# Side-chain swaps in a minibinder against a DUF1934 protein

A surface that mixes nonpolar and charged side chains across strands and loops poses a chemical problem: a binder must shield the greasy groups from water without stranding the polar ones. Here that surface belonged to a DUF1934 domain-containing protein from an Oscillospiraceae bacterium, and the binder had 78 residues. All structures and outcomes were computed, and none was tested experimentally.

Target sequence: MAKEGEKMLKKVRIEIITDRFEAKGSLYEVPTGQLLPAPENDPDQSQETEHMEMTVEASYHDDGHRVCIRYKESELSGMEGSTTSVSFQKNDQSLISMLRDGSVKTALIFEPTKRHLCVYQTQIMPFEVCVYTRSVNNCIETDGILEMDYTVELRGAQAEHTRFLLRVLPAFDKPATK

Starting binder: SSFFDQFNFKNLEEIKEFLEQLIIVLKAAGLPRAAKLVEKILEELEEYIEKNPGSANPEVIKKVKEFLKKELKKLKKQ

Here is the predicted structure of the unmutated complex.
């Protein structure tokens, strides 16, 4: 069995850019296996876009089979206090896992043109979350760029469409000047 | 099918705890716009809860529950 590359763990910086929109319709009303209509990109409908950019330090781990980028969320993302891991297998790079570990542990699976359901148990009630992924463009290993286009819906609440960009940058060298 | 219809809250503090957990789940699932709306709903209710601290009054709980159902329906209609 051939291994593609060396095991590697390094410190990097990552830039994360998201644009979030209200999504029309419900992921629960579309039969399994059908493509959801593209969210309209009409400027009038996108005028309620929420844009976020942040740059954070991250670890980049490549064990020869799987790449994992792990970082702490900042106040800019609205999820401060959580640690997020974005990972994929090298032999199936279109399938992205996003794990968030904070007050609650969540796992989102991004697989193009498919829905994934998760149930998050709390002490009060279960919450059911659905993710539909329209596209994944995973160029992390070639260009350091991951792009995803997906919609998330909590059952009984509004769905949100997200355009997600992650860019891997070199770690900063800090000058030792005081 | 609404998850609100399934719950019998014993007092207003349980409703507050529910909203706080909902905010946490929404943020963790990547639904920050919905989380902000629920945060606003919680802020509106906190004044009411402070005026009726720890209330287990069934009529008050019913009214707050109906208010929450109405406000959370807006999440689906935006």
């Amino acid at each position: 069995m051939a291994k593609e590359g060396e095991k590697m763990l390094k410190k990097v910086r990552i830039e994360i850019i998201t644009d979030r929109f209200e999504a029309k319709g419900s992921l629960y009303e579309v039969p399994t296996g059908q493509l959801l209509p593209a969210p309209e990109n009409d400027p009038d409908q996108s005028q309620e876009t929420e844009h976020m950019e942040m740059t954070v330090e991250a670890s980049y781990h490549d064990d020869g089979h799987r790449v994992c980028i792990r970082y702490k969320e900042s106040e800019l993302s609205g999820m401060e206090g959580s640690t997020t891991s974005v990972s994929f297998q090298k032999n199936d790079q279109s399938l992205i896992s996003m794990l968030r570990d904070g007050s609650v542990k969540t796992a989102l699976i991004f697989e193009p043109t498919k829905r994934h359901l998760c149930v998050y148990q709390t002490q009060i009630m279960p919450f059911e979350v659905c993710v539909y992924t329209r596209s994944v463009n995973n160029c992390i290993e070639t260009d350091g760029i991951l792009e995803m286009d997906y919609t998330v819906e909590l059952r009984g609440a509004q769905a949100e469409h997200t355009r997600f960009l992650l860019r891997v940058l070199p770690a900063f060298d800090k000058p030792a000047t005081k | 099918s609404s998850f609100f219809d399934q719950f019998n809250f014993k007092n207003l503090e349980e409703i507050k705890e529910f909203l706080e957990q909902l905010i946490i789940v929404l943020k963790a699932a990547g639904l920050p716009r919905a989380a902000k709306l629920v945060e606003k709903i919680l802020e509106e209710l906190e004044e009411y809860i402070e005026k009726n601290p720890g209330s287990a009054n069934p009529e008050v709980i019913k009214k707050v529950k109906e208010f929450l159902k109405k406000e959370l329906k807006k999440l689906k209609k935006q």

Every swap was made in the binder, each time on the current lead.

## 1. A29->I and L31->M

A29 in helix 1 and L31 in the following loop had no assignable contacts, since the starting binder could not be placed reliably. For predicted binding, the pair was beneficial, and it became the current lead. I29 rested against target L108, V129 and V152, and M31 against target V152 and E160. Added nonpolar contact probably anchored the binder, although neither swap was tested alone.

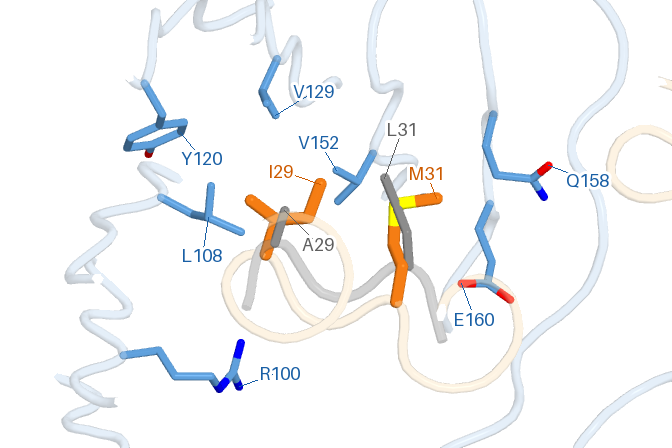
L31->M and A29->I near target L108, V129, V152 and E160, with old side chains gray, new ones orange and target residues blue. Here and below, any dashes link polar atoms that lie close in one sampled model; only those that persist from model to model count as bonds in the text.

## 2. A28->D and E47->K

A28 in helix 1 touched target T106 and hydrogen-bonded through its backbone to target R100; E47 in helix 2 had no lasting contact. In this variant, the binder's modelled hold was weaker, and both swaps were dropped. No dependable binding arrangement remained, possibly because aspartate fitted poorly into alanine's close-set position.

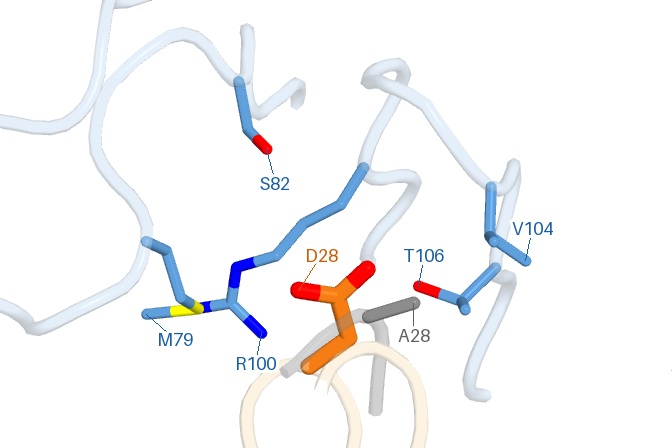
A28->D near target R100, V104 and T106.

## 3. P32->S and A34->K

In helix 2, P32 lay against target R20, and A34 grazed target E160. Predicted affinity went up, and both swaps were kept. S32 only brushed target E50 and S77, but K34 formed a salt bridge with target E160, contacted A157 and Q158, and hydrogen-bonded to the Q158 backbone. These polar partnerships may have helped, as may removing the rigid proline.

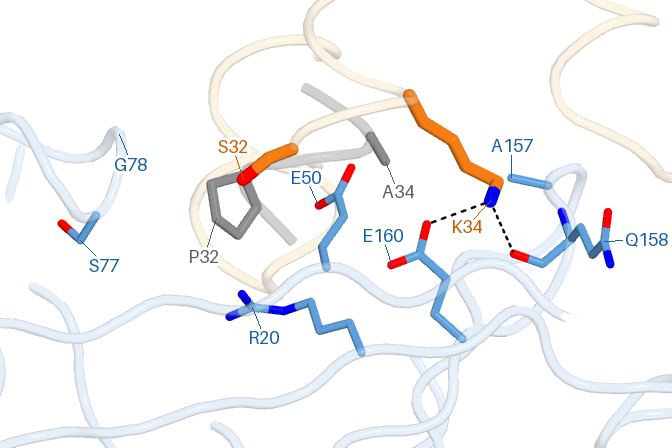
A34->K and P32->S near target R20, E50, Q158 and E160.

## 4. F3->P and L22->F

F3 in the N-terminal loop contacted target M125 and G156, while L22 in helix 1 met target F127. The pair amounted to a downgrade in predicted binding and was discarded. P3 retained only M125, and F22 added target L154. Binder K34 also lost target A157 and its bond to the Q158 backbone. Proline perhaps covered too little surface, or the larger F22 shifted the fit.

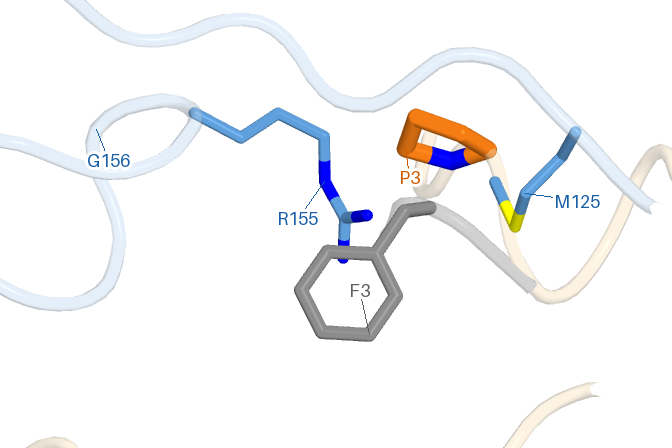
F3->P near target M125, R155 and G156.

## 5. I29->Q and K76->D

I29 sat against target V129 and V152, and K76 in the C-terminal loop against target G156 and A157. The computed interaction was greatly weakened, leaving the lead unchanged. The binder could no longer be placed with confidence. A polar amide among valines was a plausible cause, though the charge reversal may have contributed.

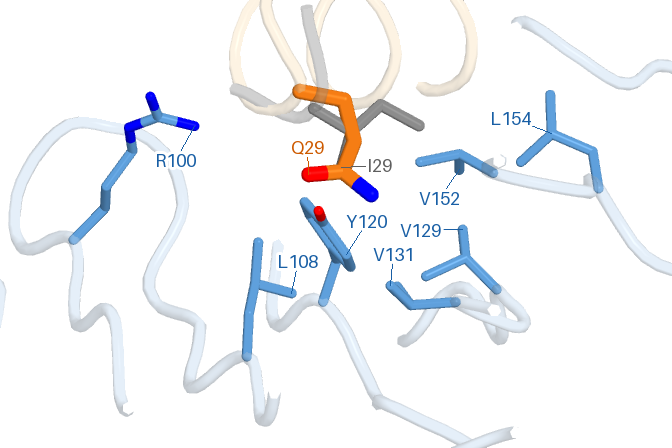
I29->Q near target L108, V129, V152 and L154.

## 6. F18->L and M31->F

F18 in helix 1 covered target I124, M125 and F127; M31 touched target V152, E153 and E160. With these swaps, predicted binding weakened, and neither was retained. L18 lost F127, and F31 lost E153. A rigid ring may have followed the target strands less well than flexible methionine.

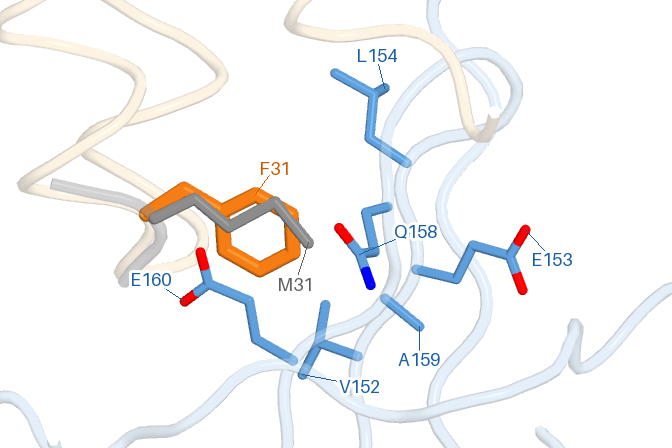
M31->F near target V152, E153 and E160.

## 7. Q21->M and L75->N

Q21 in helix 1 contacted target T122 and F127. L75 in the C-terminal loop touched target A157 and shared a backbone hydrogen bond with Q158. The swaps were beneficial for modelled binding, and this design became the current lead. M21 added target I124, whereas N75 made only glancing contacts. Binder F3 gained target L154 and R155, although binder K34 lost its E160 salt bridge. Methionine probably suited its largely nonpolar neighbours better than glutamine.

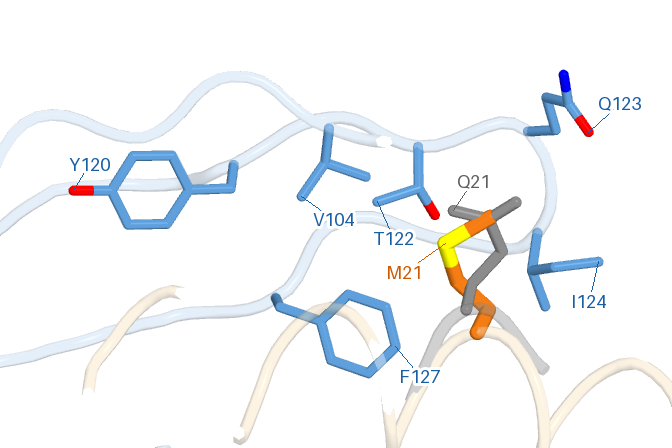
Q21->M near target T122, I124 and F127.

## 8. E17->I and M21->Q

In helix 1, E17 skimmed target I124, and M21 spanned target T122, I124 and F127. The binder's predicted hold was weaker, so the lead stood. I17 settled against I124, while Q21 hydrogen-bonded to T122 but lost I124. The new bond apparently did not repay the lost nonpolar contact, though I17 could also have been costly.

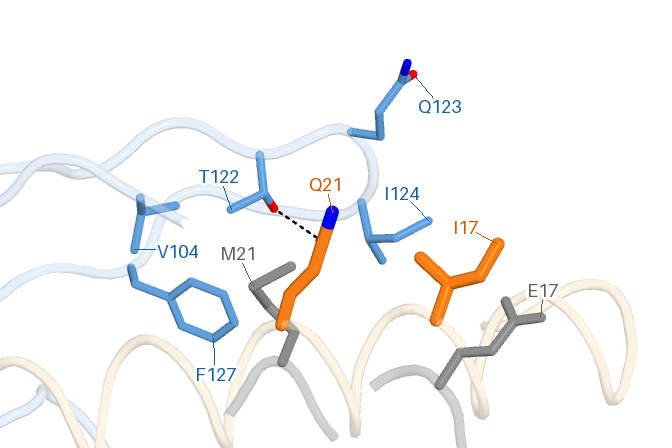
M21->Q and E17->I near target T122, I124 and F127.

## 9. A28->D and K69->A

A28 touched target T106, its backbone hydrogen-bonding to both R100 and T106; K69 in helix 3 had no persistent contact. Predicted affinity fell sharply, and the pair was dropped. D28 gained a salt bridge with target R100 and a hydrogen bond to Y120, but the backbone bonds vanished, and binder F3 and F18 lost nonpolar contacts. Together with design 2, this suggested that aspartate disturbed the seating of helix 1.

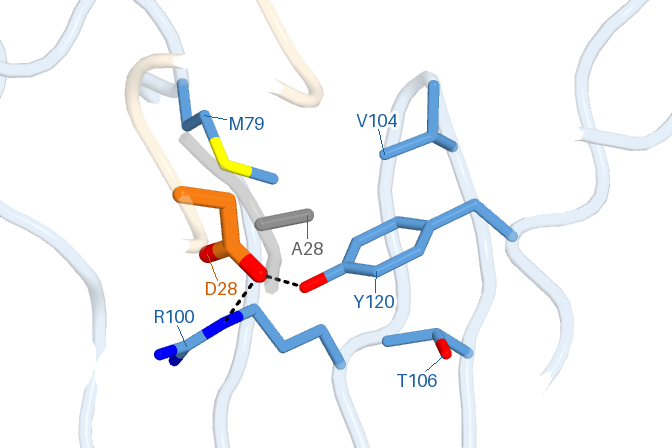
A28->D near target R100, T106 and Y120.

## 10. M21->L and K74->E

M21 contacted target T122, I124 and F127, while K74 in the C-terminal loop brushed target Q158. The pair was essentially neutral for predicted binding and was not adopted. L21 kept all three partners, and E74 made no regular contact. Position 21 seemed to need nonpolar character rather than methionine specifically.

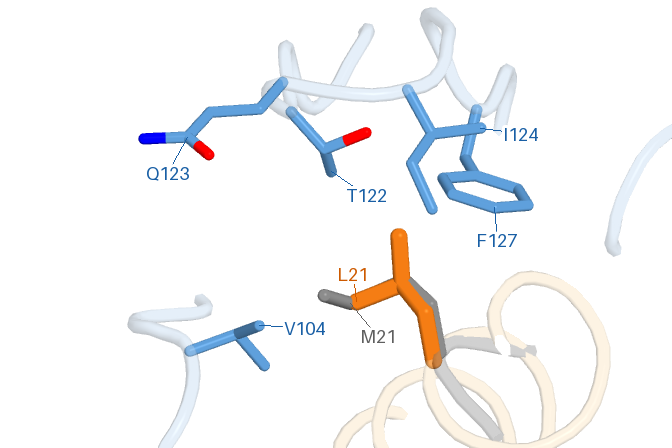
M21->L near target T122, I124 and F127.

## 11. L26->Q and K27->R

In helix 1, L26 rested on target L154, and K27 hydrogen-bonded to the backbone of target G78. The modelled interaction was severely weakened, and both swaps were discarded. Q26 scarcely reached L154, and R27 only grazed target G78, M79 and R100. Losing a leucine pairing and a hydrogen bond together probably explained the drop.

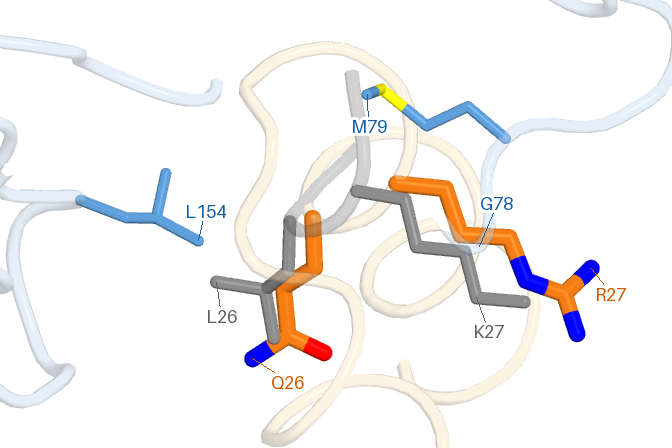
K27->R and L26->Q near target G78, M79 and L154.

## 12. K27->W and R33->L

K27 bonded to the target G78 backbone. R33 in helix 2 contacted target R20, F21, E50 and E160, with a salt bridge to E22 and hydrogen bonds to E48 and E160. With these swaps, computed binding weakened, and the lead was retained. The binder shifted: W27 lay against target E73, M79, S82 and R100, and L33 merely brushed target Q158. The bulky indole may have forced this rearrangement.

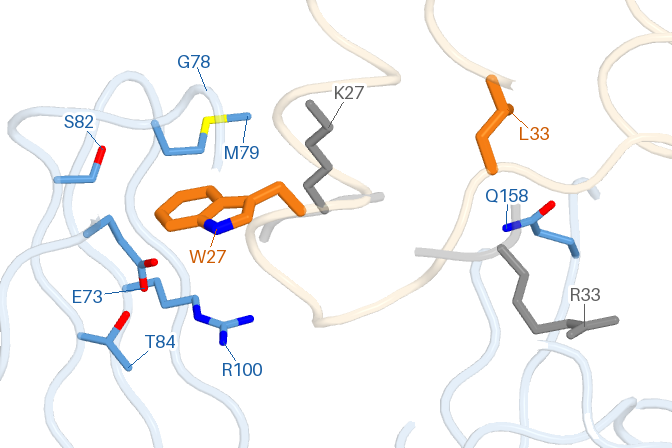
K27->W and R33->L with target E73, M79, S82, R100 and Q158.

## 13. F18->A and K77->S

F18 covered target I124, M125 and F127; K77, near the binder's C-terminus, had no stable contact. For predicted binding, the pair was about neutral, and it was not carried forward. A18 made only faint contact with I124 and M125, and S77 remained uninvolved. The ring thus appeared dispensable, which pointed to M31->F as the likelier liability in design 6.

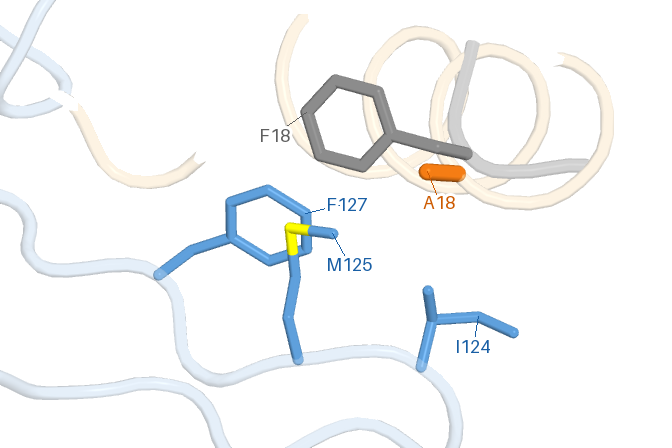
F18->A near target I124, M125 and F127.

## 14. S32->R and K77->A

S32 now hydrogen-bonded to target R20 and E50, and through its backbone to E160; binder K77 had no lasting partner. The computed hold on the target was weaker, and the pair was dropped. R32 formed a salt bridge with E50 and bonded to the target L76 backbone, but lost R20 and E160. Since position 77 had tolerated serine, disruption of the compact S32 network was the likelier cause.

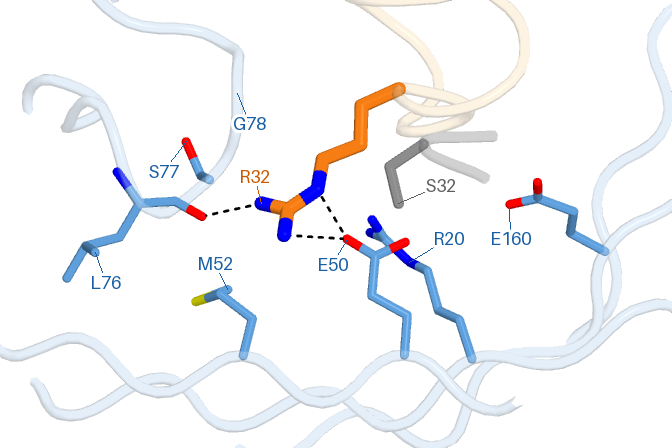
S32->R near target R20, E50, L76 and E160.

## 15. M21->Q and L72->V

M21 spanned target T122, I124 and F127. L72 in helix 3 touched target A157 and shared a backbone hydrogen bond with Q158. Predicted affinity went down, and neither swap was kept. V72 preserved both contacts, but Q21 retained only I124, again suggesting a nonpolar preference at position 21.

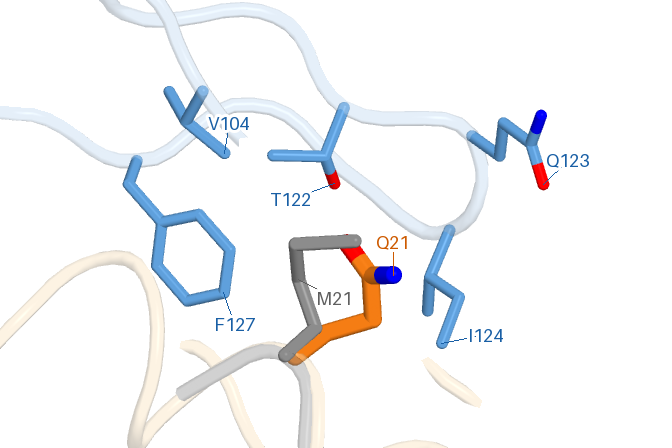
M21->Q near target T122, I124 and F127.

## 16. F7->L and R33->L

F7 in the N-terminal loop touched target I124, and R33 held its salt bridge with target E22 amid broad neighbouring contacts. The pair was roughly neutral for modelled binding, so the lead stayed. L7 moved to target M125. L33 lost the bridge but contacted target F21, E48, T49, E50 and E160, keeping the backbone bond to E160. This tolerance implicated K27->W in design 12.

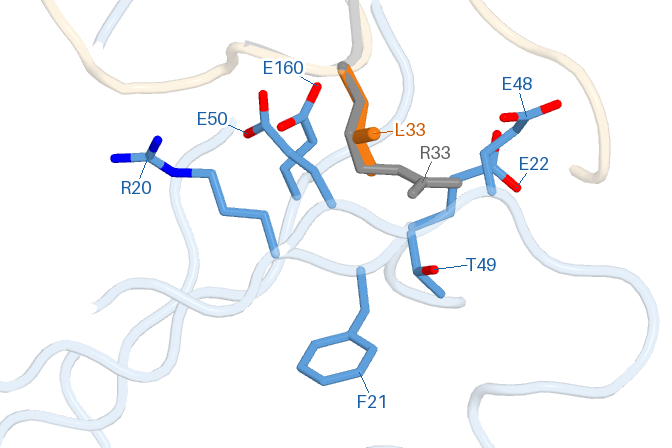
R33->L near target F21, E22, E48, E50 and E160.

## 17. E17->I and L72->F

E17 grazed target I124, while L72 engaged target A157 and Q158. The predicted interaction was weakened, and the swaps were discarded. I17 contacted I124, and F72 kept leucine's partners. Elsewhere, binder F18 lost target I124, and binder I29 lost target L154. The contacts did not clearly identify the responsible swap.

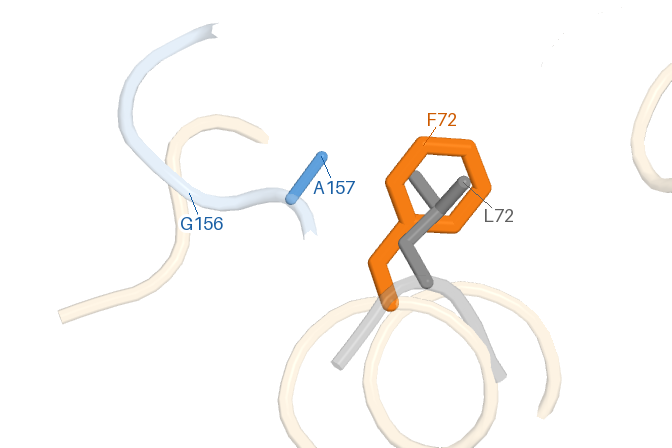
L72->F near target G156 and A157.

## 18. E17->K and R33->M

E17 lightly touched target I124, and R33 bridged to target E22. With these swaps, predicted binding held about steady, and the lead was unchanged. K17 remained peripheral. M33 lost the salt bridge but kept broad contact and the backbone bond to target E160, suggesting that charge was optional there.

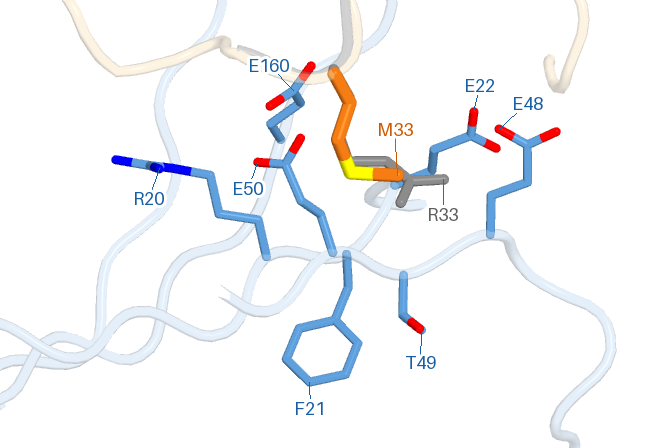
R33->M near target R20, F21, E22, E50 and E160.

## The resulting binder

Design 7 was the best overall, carrying Q21->M, A29->I, L31->M, P32->S, A34->K and L75->N. It had a confidently modelled interface and far better predicted binding than the start.

Final binder: SSFFDQFNFKNLEEIKEFLEMLIIVLKAIGMSRKAKLVEKILEELEEYIEKNPGSANPEVIKKVKEFLKKELKKNKKQ

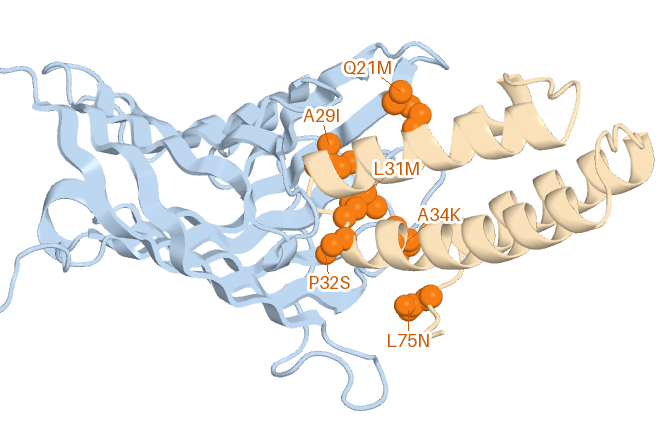
The final complex, with the target pale blue, the binder pale orange and side chains differing from the start as orange spheres.

## What the predictions favored

Although swaps were always paired, the predictions favored a nonpolar face on binder helix 1 and its following loop: methionine or leucine at 21 against target T122, I124 and F127; leucine at 26 against L154; isoleucine at 29 against L108, V129 and V152; and flexible methionine at 31 beside V152 and E160.

Around this face, they favored binder K27 reaching the target G78 backbone, a small A28 beside target R100 and T106, and binder S32 bonding to target R20, E50 and E160. Binder K34 finished in a salt bridge with target E22. The binder's F18 ring and R33 charge appeared optional.

The predictions argued against glutamine at binder positions 21, 26 and 29, aspartate at 28, and bulkier residues at 27, 31 and 32. New salt bridges did not rescue predicted binding when backbone hydrogen bonds were lost.